# Reading a nanobody interface with a TipAS domain

The starting design was a 118-residue nanobody modeled against a TipAS antibiotic-recognition domain-containing protein from Lachnospiraceae.

Target sequence: MKNGKKHYIKTVSSEEMQKGYAKVVEWYGGKEQFLSVANNPISKEAAESYNQQFDNLLYKLAAKKVCSPDSSEVRELVSEYGFLMKQLSQIKKEHGLMVAQAQYYRNEKIKPMIDEKYGNGTAEFFAQAFEAFYKDK

Starting nanobody: QVQLVESGGGLVRPGGSLRLSCAASGSIFIFEGMGWYRQAPGKQRELVARITRFFTTFYADSVKGRFTISRDNAKNAVYLQMNSLKPEDTAVYYCNADLLGNLDDEYWGQGTQVTVSS

Computed backbone of the complex, before any changes:
Amino acid sequence: MKNGKKHYIKTVSSEEMQKGYAKVVEWYGGKEQFLSVANNPISKEAAESYNQQFDNLLYKLAAKKVCSPDSSEVRELVSEYGFLMKQLSQIKKEHGLMVAQAQYYRNEKIKPMIDEKYGNGTAEFFAQAFEAFYKDK
Amino acid sequence: QVQLVESGGGLVRPGGSLRLSCAASGSIFIFEGMGWYRQAPGKQRELVARITRFFTTFYADSVKGRFTISRDNAKNAVYLQMNSLKPEDTAVYYCNADLLGNLDDEYWGQGTQVTVSS
């Protein structure tokens, strides 16, 4: 059976690794779906296009940080980001990934990187905007 | 067990180039971000470059325009092209990766020495 081929590497590096892997797999609806997406790399041209689109959206979102993170303009930008995330990731539901992304922006290692690139206070604003949009989805 | 293995370090004259590689023993699709840090003797470890699984890049100001990070999911590798090298780029360079969905689980390579001799 081609789809039953055991081509993935079972690595038991740590308990934390296994927990993170399980969360990612769940977002894709299962291990087979995750591996199917992971094993079909996008082209270099597509990768460059996605990089531009995500970066443009994050700069636009950062420019709105004086607005409420739940304002209609902010919600439209977050909705566009979520749609692009689903297209790129081919996940079934973006809710879990986007909630995880909000926690990512609050991580003490990541927050300074985001703020340096997009402006002071931006990482927290991104987190609030993503949470506000996905809180009841 | 996932391992990160760096290669490509060495001795180079100022103005020269090096390409660092970081190969993972498994699929790098499980990582949210991968990148490079460096540490010179007597200094704190600092970010050099980072690339997310969505290809957003981040660079230290000191390397912008000279260094380029790239990610190849098919080869399970991340690369750092270092051009116009300067003596102040001398350091041990470390590959780093964070798990998607659990950022407290991060992995480091053993490091590779880059020496720019004036």
């Amino acid at each position: 059976m081609k789809n039953g081929k055991k081509h993935y590497i079972k690595t038991v590096s740590s308990e934390e690794m296994q927990k993170g892997y399980a969360k990612v797999v769940e977002w894709y609806g299962g291990k087979e779906q995750f591996l199917s997406v992971a094993n079909n790399p996008i082209s270099k041209e597509a990768a460059e296009s996605y990089n531009q689109q995500f970066d443009n959206l994050l700069y636009k979102l950062a420019a709105k940080k004086v607005c409420s993170p739940d304002s209609s303009e902010v919600r439209e930008l977050v909705s566009e980001y979520g749609f692009l995330m689903k297209q790129l990731s081919q996940i079934k539901k973006e809710h879990g990934l986007m909630v995880a992304q909000a926690q990512y922006y609050r991580n003490e290692k990541i927050k300074p990187m985001i703020d340096e690139k997009y402006g002071n206070g931006t990482a927290e604003f991104f987190a609030q905007a993503f949470e506000a949009f996905y809180k009841d989805k | 067990q996932v391992q990160l293995v760096e290669s490509g370090g060495g001795l180079v004259r100022p103005g020269g180039s090096l390409r660092l590689s970081c190969a993972a023993s498994g699929s790098i699709f499980i990582f949210e971000g991968m990148g490079w840090y460096r540490q010179a003797p007597g200094k704190q470890r600092e970010l050099v470059a980072r690339i997310t699984r969505f290809f957003t890049t981040f660079y230290a100001d000191s390397v912008k325009g000279r260094f380029t990070i790239s990610r190849d999911n098919a080869k399970n590798a991340v690369y750092l092209q270092m051009n116009s090298l300067k003596p102040e780029d001398t350091a041990v360079y470390y590959c780093n990766a964070d798990l998607l969905g659990n950022l407290d689980d991060e992995y480091w390579g053993q490091g590779t020495q880059v020496t720019v001799s004036s």

All three binding loops lay against a largely helical surface. CDR1 covered target Y28 and F34, CDR2 reached from target N51 to M113 and K117, and CDR3 met target M17, W27 and K109.

Structures and outcomes here were all computed, and none was checked by experiment. Numbering is sequential along each chain, without an antibody scheme, and residues belong to the binder unless marked as the target's. Each mutant was built on, and compared with, the best design so far, called the working design.

## Contacts across the three loops

R53L+L99Y+Y107R was predicted to weaken binding greatly. R53 had hydrogen-bonded to target Y28 and Y107 had rested on target M17, while L99 only grazed the surface. The mutant could not be placed reliably, and no single edit could be blamed.

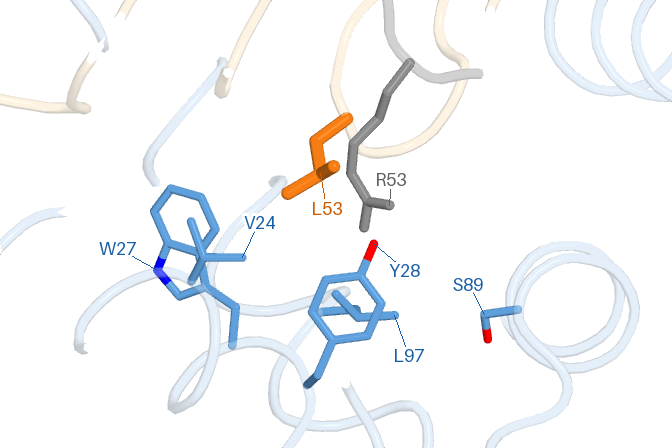
R53L is shown near target W27, Y28 and L97, with the old side chain gray, the new one orange and target residues blue. These views use one predicted model apiece and draw its polar contacts as dashes; the text follows the consensus of the predictions, so the two can differ.

Predicted affinity was also far lower for R50K+F55E+F58M. F55 had lain against target I42, A47 and N51, R50 against target I110 and M113, and F58 against target M113, I114 and K117. No dependable pose emerged, but burying a glutamate in place of a nonpolar ring may have been costly.

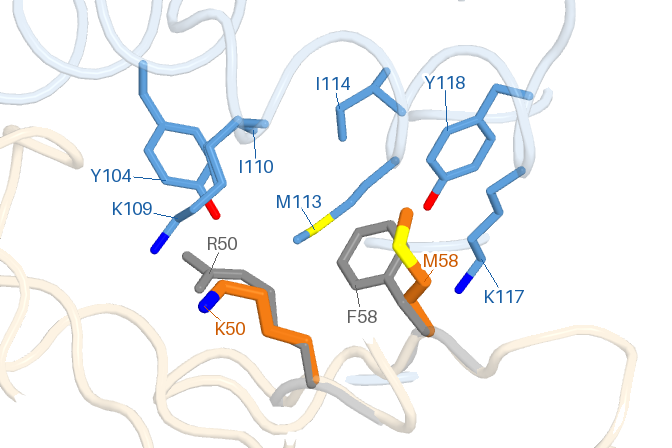
F58M and R50K are shown beside target I110, M113, I114 and K117.

N96P was predicted to diminish binding. Proline could not replace the hydrogen bond from N96 to target K109, and its ring may also have distorted the base of CDR3. The new contacts were uncertain.

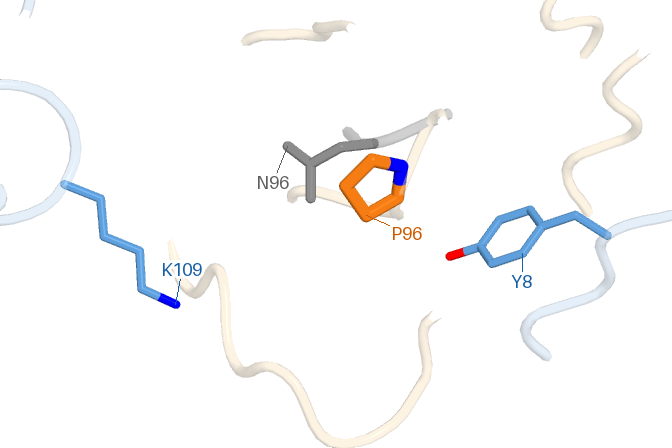
N96P is shown with target Y8 and K109.

F29D+T56I+L100R was much less likely to bind, by the model. F29 had nestled among target Y28, F34, V37 and A38, L100 had touched target V24 and W27, and T56 had shared a backbone hydrogen bond with target N51. Charges plausibly suited neither hydrophobic patch, though there was no trustworthy pose to confirm this.

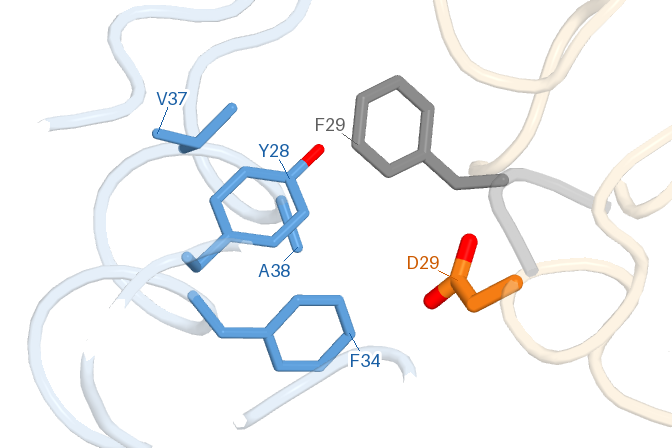
F29D is shown among target Y28, F34, V37 and A38.

F29M+F58M was predicted to be very harmful. It removed the rings lying against target F34 and M113, respectively, and left the binding geometry unresolved. Since methionine is also nonpolar, the flat, rigid shape of phenylalanine probably mattered at one or both sites.

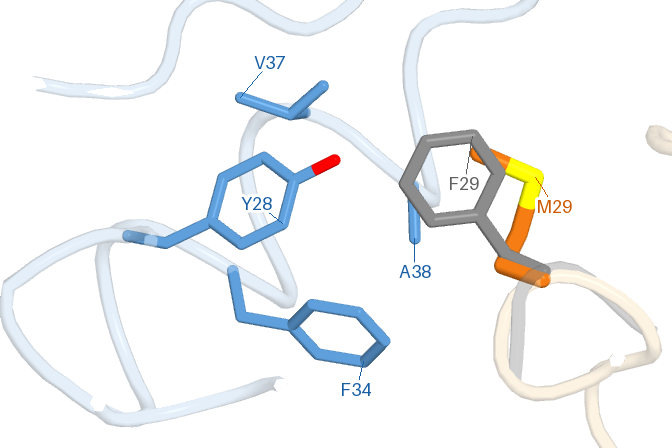
F29M is shown facing target Y28, F34, V37 and A38.

## CDR3 and the target's N-terminal region

G101Y+E106D+Y107F was predicted to strengthen binding and became the working design. Where glycine had offered almost no surface, Y101 lay against target G20, K23 and W27. D106 kept the salt bridge to target K109 and added a backbone hydrogen bond with target K10, while the ring at 107 moved from target M17 to K10 and V12.

The nanobody shifted as well: D105 gained a salt bridge to target K10, and F29 left target Y28, now resting on target V12 and M17. The added packing and polar contacts may both have helped, but no edit was tested alone.

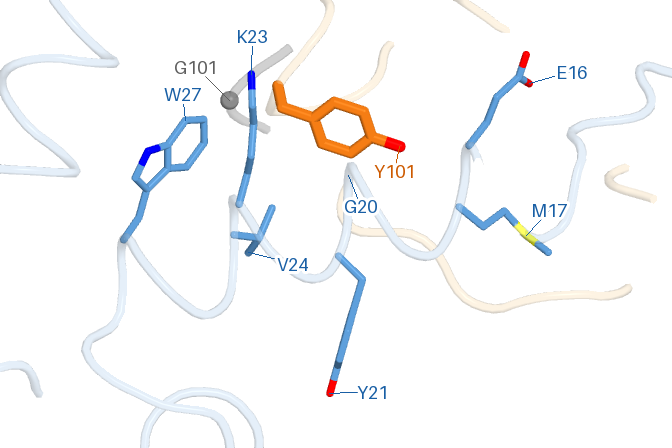
G101Y is shown alongside target G20, K23 and W27.

## CDR2 and its neighbors

With F29L+E32K+F55L, predicted affinity was far lower. The edits removed the F29 ring from target V12 and M17, the F55 ring from around target A47 and L88, and the E32 acid from target Y104. The model gave no firm placement, so lost packing could not be separated from charge reversal.

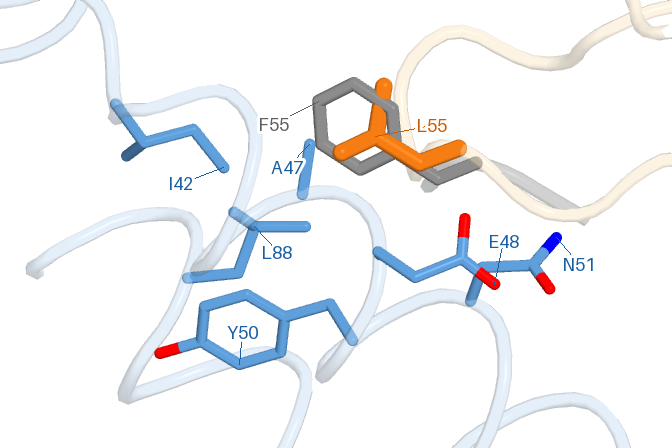
F55L is shown near target I42, A47, N51 and L88.

F55L alone was predicted to weaken binding. Phenylalanine had contacted target I42, A47, N51 and L88, with a backbone hydrogen bond to target N51, whereas leucine only brushed target A47 and N51. The site seemed to need the larger nonpolar ring. The steeper drop in the preceding mutant suggested a further cost from F29L, E32K or both.

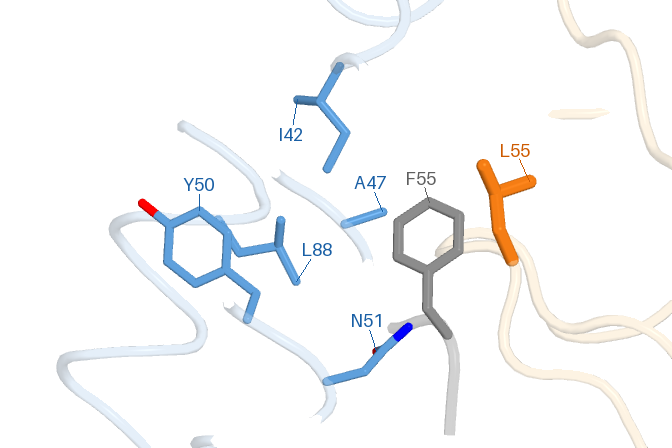
F55L is shown with target A47, Y50, N51 and L88.

R53L alone was predicted to boost binding and was carried forward. It traded a hydrogen bond to target Y28 for packing against target W27, whose broad ring plausibly suited leucine. The pose shifted, bringing framework R19 and S21 to target K44. The earlier loss with R53L+L99Y+Y107R may therefore have come from the other edits, although the background also differed.

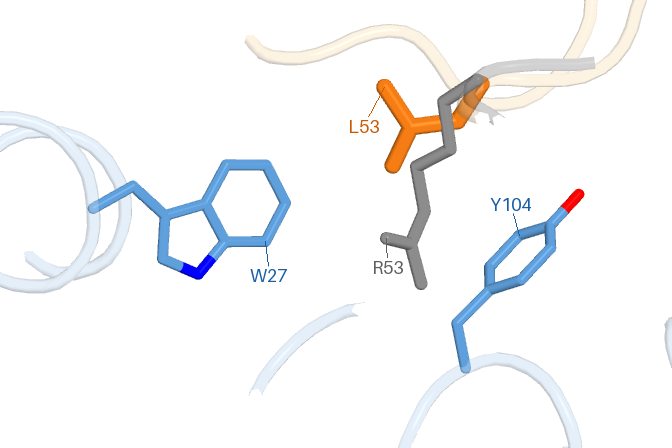
R53L is shown beside target W27 and Y104.

F54S+L103P had higher predicted affinity, and both edits joined the working design. Binder F54 had contacted target M85, A100, Q101 and Y104; after another shift in pose, the smaller serine sat against target F54. L103 had leaned on target K109, whereas P103 met target Y104 and N107 and formed a backbone hydrogen bond with target K109. D98 also gained a hydrogen bond to target Y104. Less bulk in CDR2 and a stiffer CDR3 may both have helped the loops settle.

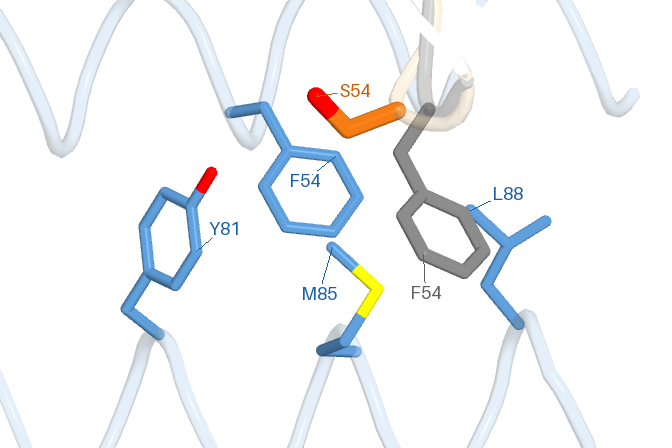
Binder F54S is shown with target F54, Y81, M85 and L88.

R50S+F55D+D105E was predicted to diminish binding sharply. R50 had touched target M113, F55 had covered target A47, N51 and L88, and D105 had formed a salt bridge with target K10. The new arrangement was uncertain, but the loss fitted a preference for a nonpolar ring at 55.

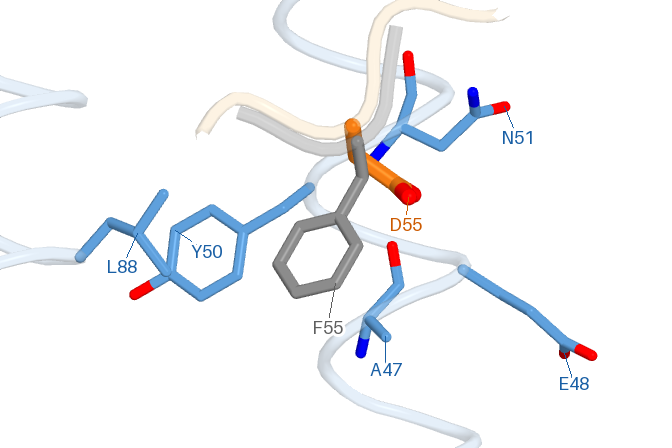
F55D is shown near target A47, E48, N51 and L88.

S54Y made the nanobody far less likely to bind, by the model. Tyrosine exchanged serine's contact with target F54 for a hydrogen bond to target Y28 and packing against target M85, L88 and S89. Meanwhile, F55 lost its hold on target L88. The new contacts alone did not explain the drop, but the bulky ring may have displaced its neighbor.

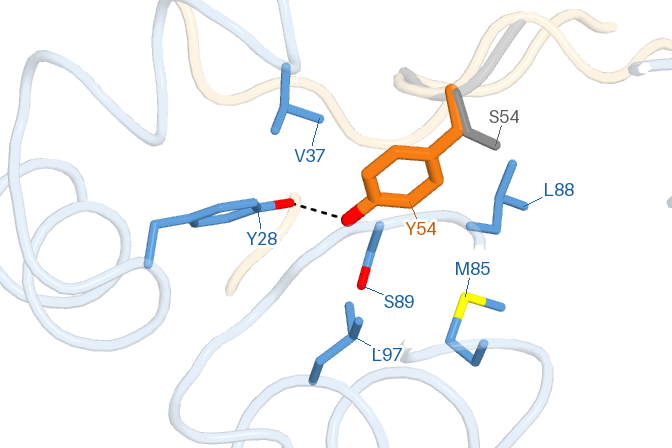
S54Y is shown among target Y28, M85, L88 and S89.

F55H+T56I+T57Y was predicted to be strongly harmful. H55 kept the backbone bond with target N51 but packed against target I42 instead of A47 and L88. I56, replacing a scarcely engaged threonine, met target F54, M85 and L88, and Y57 moved its backbone bond from target K117 to N51. In the shifted pose, E32 and D98 lost packing against target Y104, so local gains apparently came at a cost elsewhere.

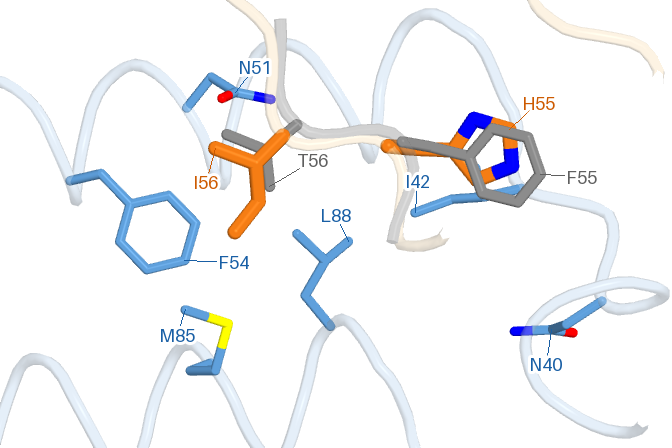
F55H and T56I are shown with target I42, N51, F54, M85 and L88.

## Around target Y104 and Y21

T57S+L100Y left predicted affinity about the same and was not kept. S57 preserved the backbone hydrogen bond with target K117, which apparently did not need threonine's methyl group. L100 had contacted target W27, A100, Q101 and Y104, while Y100 turned to target K23. New contacts between Y101 and target E16 may have compensated.

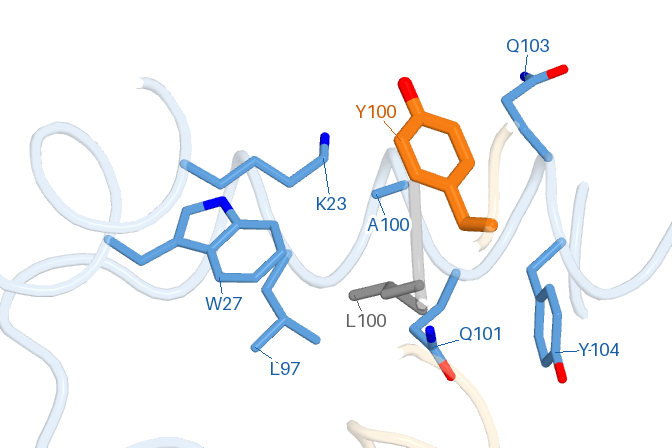
L100Y is shown near target K23, W27 and Y104.

S54F+L100Y was predicted to weaken binding severely. The restored ring at 54 left target F54 for a site including target W27, M85 and Y104, and Y100 moved out to target K19 and G20. Both D98 and P103 lost packing against target Y104. Because L100Y had been tolerated alongside T57S, and S54Y alone had been costly, bulk at 54 was the likelier cause.

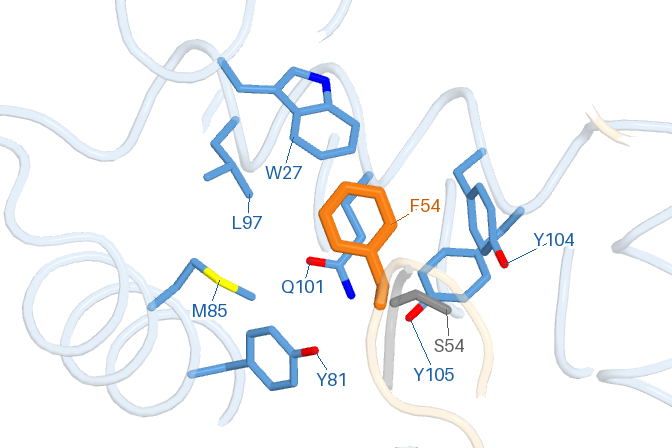
S54F is shown among target W27, M85, L97, Q101 and Y104.

I28S was predicted to be harmless, with no clear gain, and the working design stayed as it was. Isoleucine had rested on target Y21, while serine only skimmed target Y21 and F34. That contact seemed to contribute little.

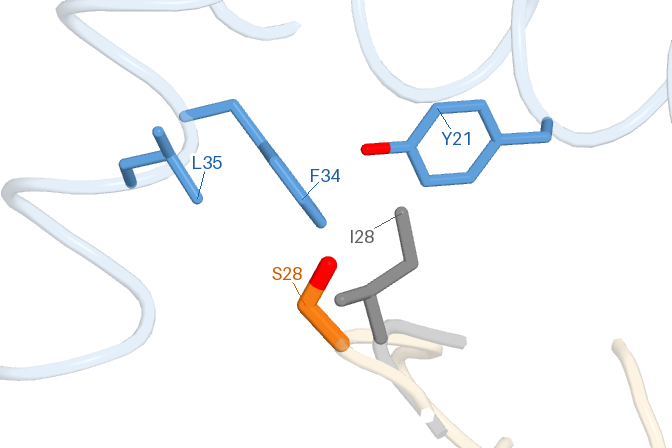
I28S is shown beside target Y21, F34 and L35.

Predicted binding was essentially unchanged by L100N, which was not carried forward. Asparagine gave up leucine's hydrophobic packing and hardly reached target Y104 and N107, while P103 gained packing against target K109. Despite its broad contact, leucine appeared replaceable.

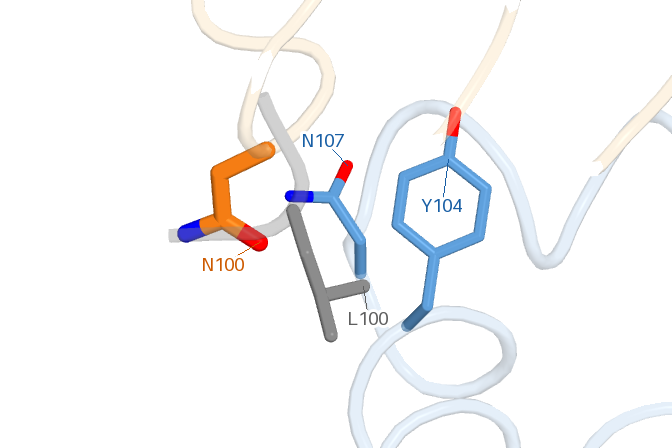
L100N is shown with target Y104 and N107.

## The whole interface

The best design carried R53L+F54S+G101Y+L103P+E106D+Y107F. Its predicted affinity was far higher than that of the starting design, and its interface was modeled with confidence.

Final nanobody: QVQLVESGGGLVRPGGSLRLSCAASGSIFIFEGMGWYRQAPGKQRELVARITLSFTTFYADSVKGRFTISRDNAKNAVYLQMNSLKPEDTAVYYCNADLLYNPDDDFWGQGTQVTVSS

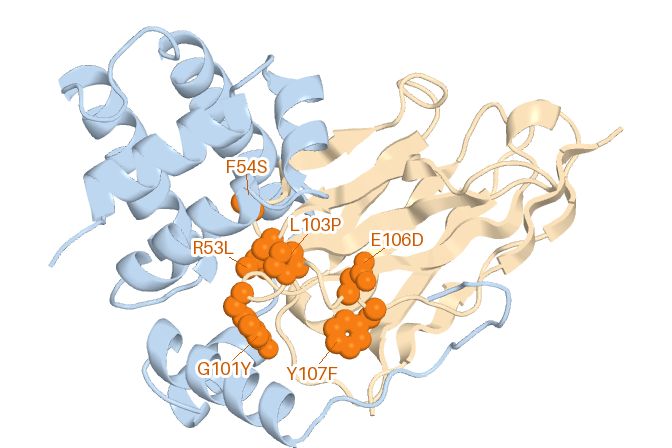
The final complex is shown with the target pale blue, the binder pale orange and the side chains that differ from the start as orange spheres.

In CDR2, the predictions favored phenylalanine at 55 against target A47, N51 and L88, a small residue at 54 in the final pose, and leucine over arginine at 53. They also supported keeping the rings at 29, near target V12 and M17, and at 58, near target M113 and I114, although neither was edited alone.

In CDR3, they favored retaining N96, and the preferred design placed acids at 98, 105 and 106 against target K109 and K10. Aromatic residues at 101 and 107 and proline at 103 completed that surface, each supported only as part of a combined edit. Positions 28, 57 and 100 tolerated some uncharged polar replacements.

The predictions argued against proline at 96, bulky rings at 54 and leucine at 55. Less directly, they also disfavored acids or histidine at 55 and new charges facing the target's hydrophobic patches.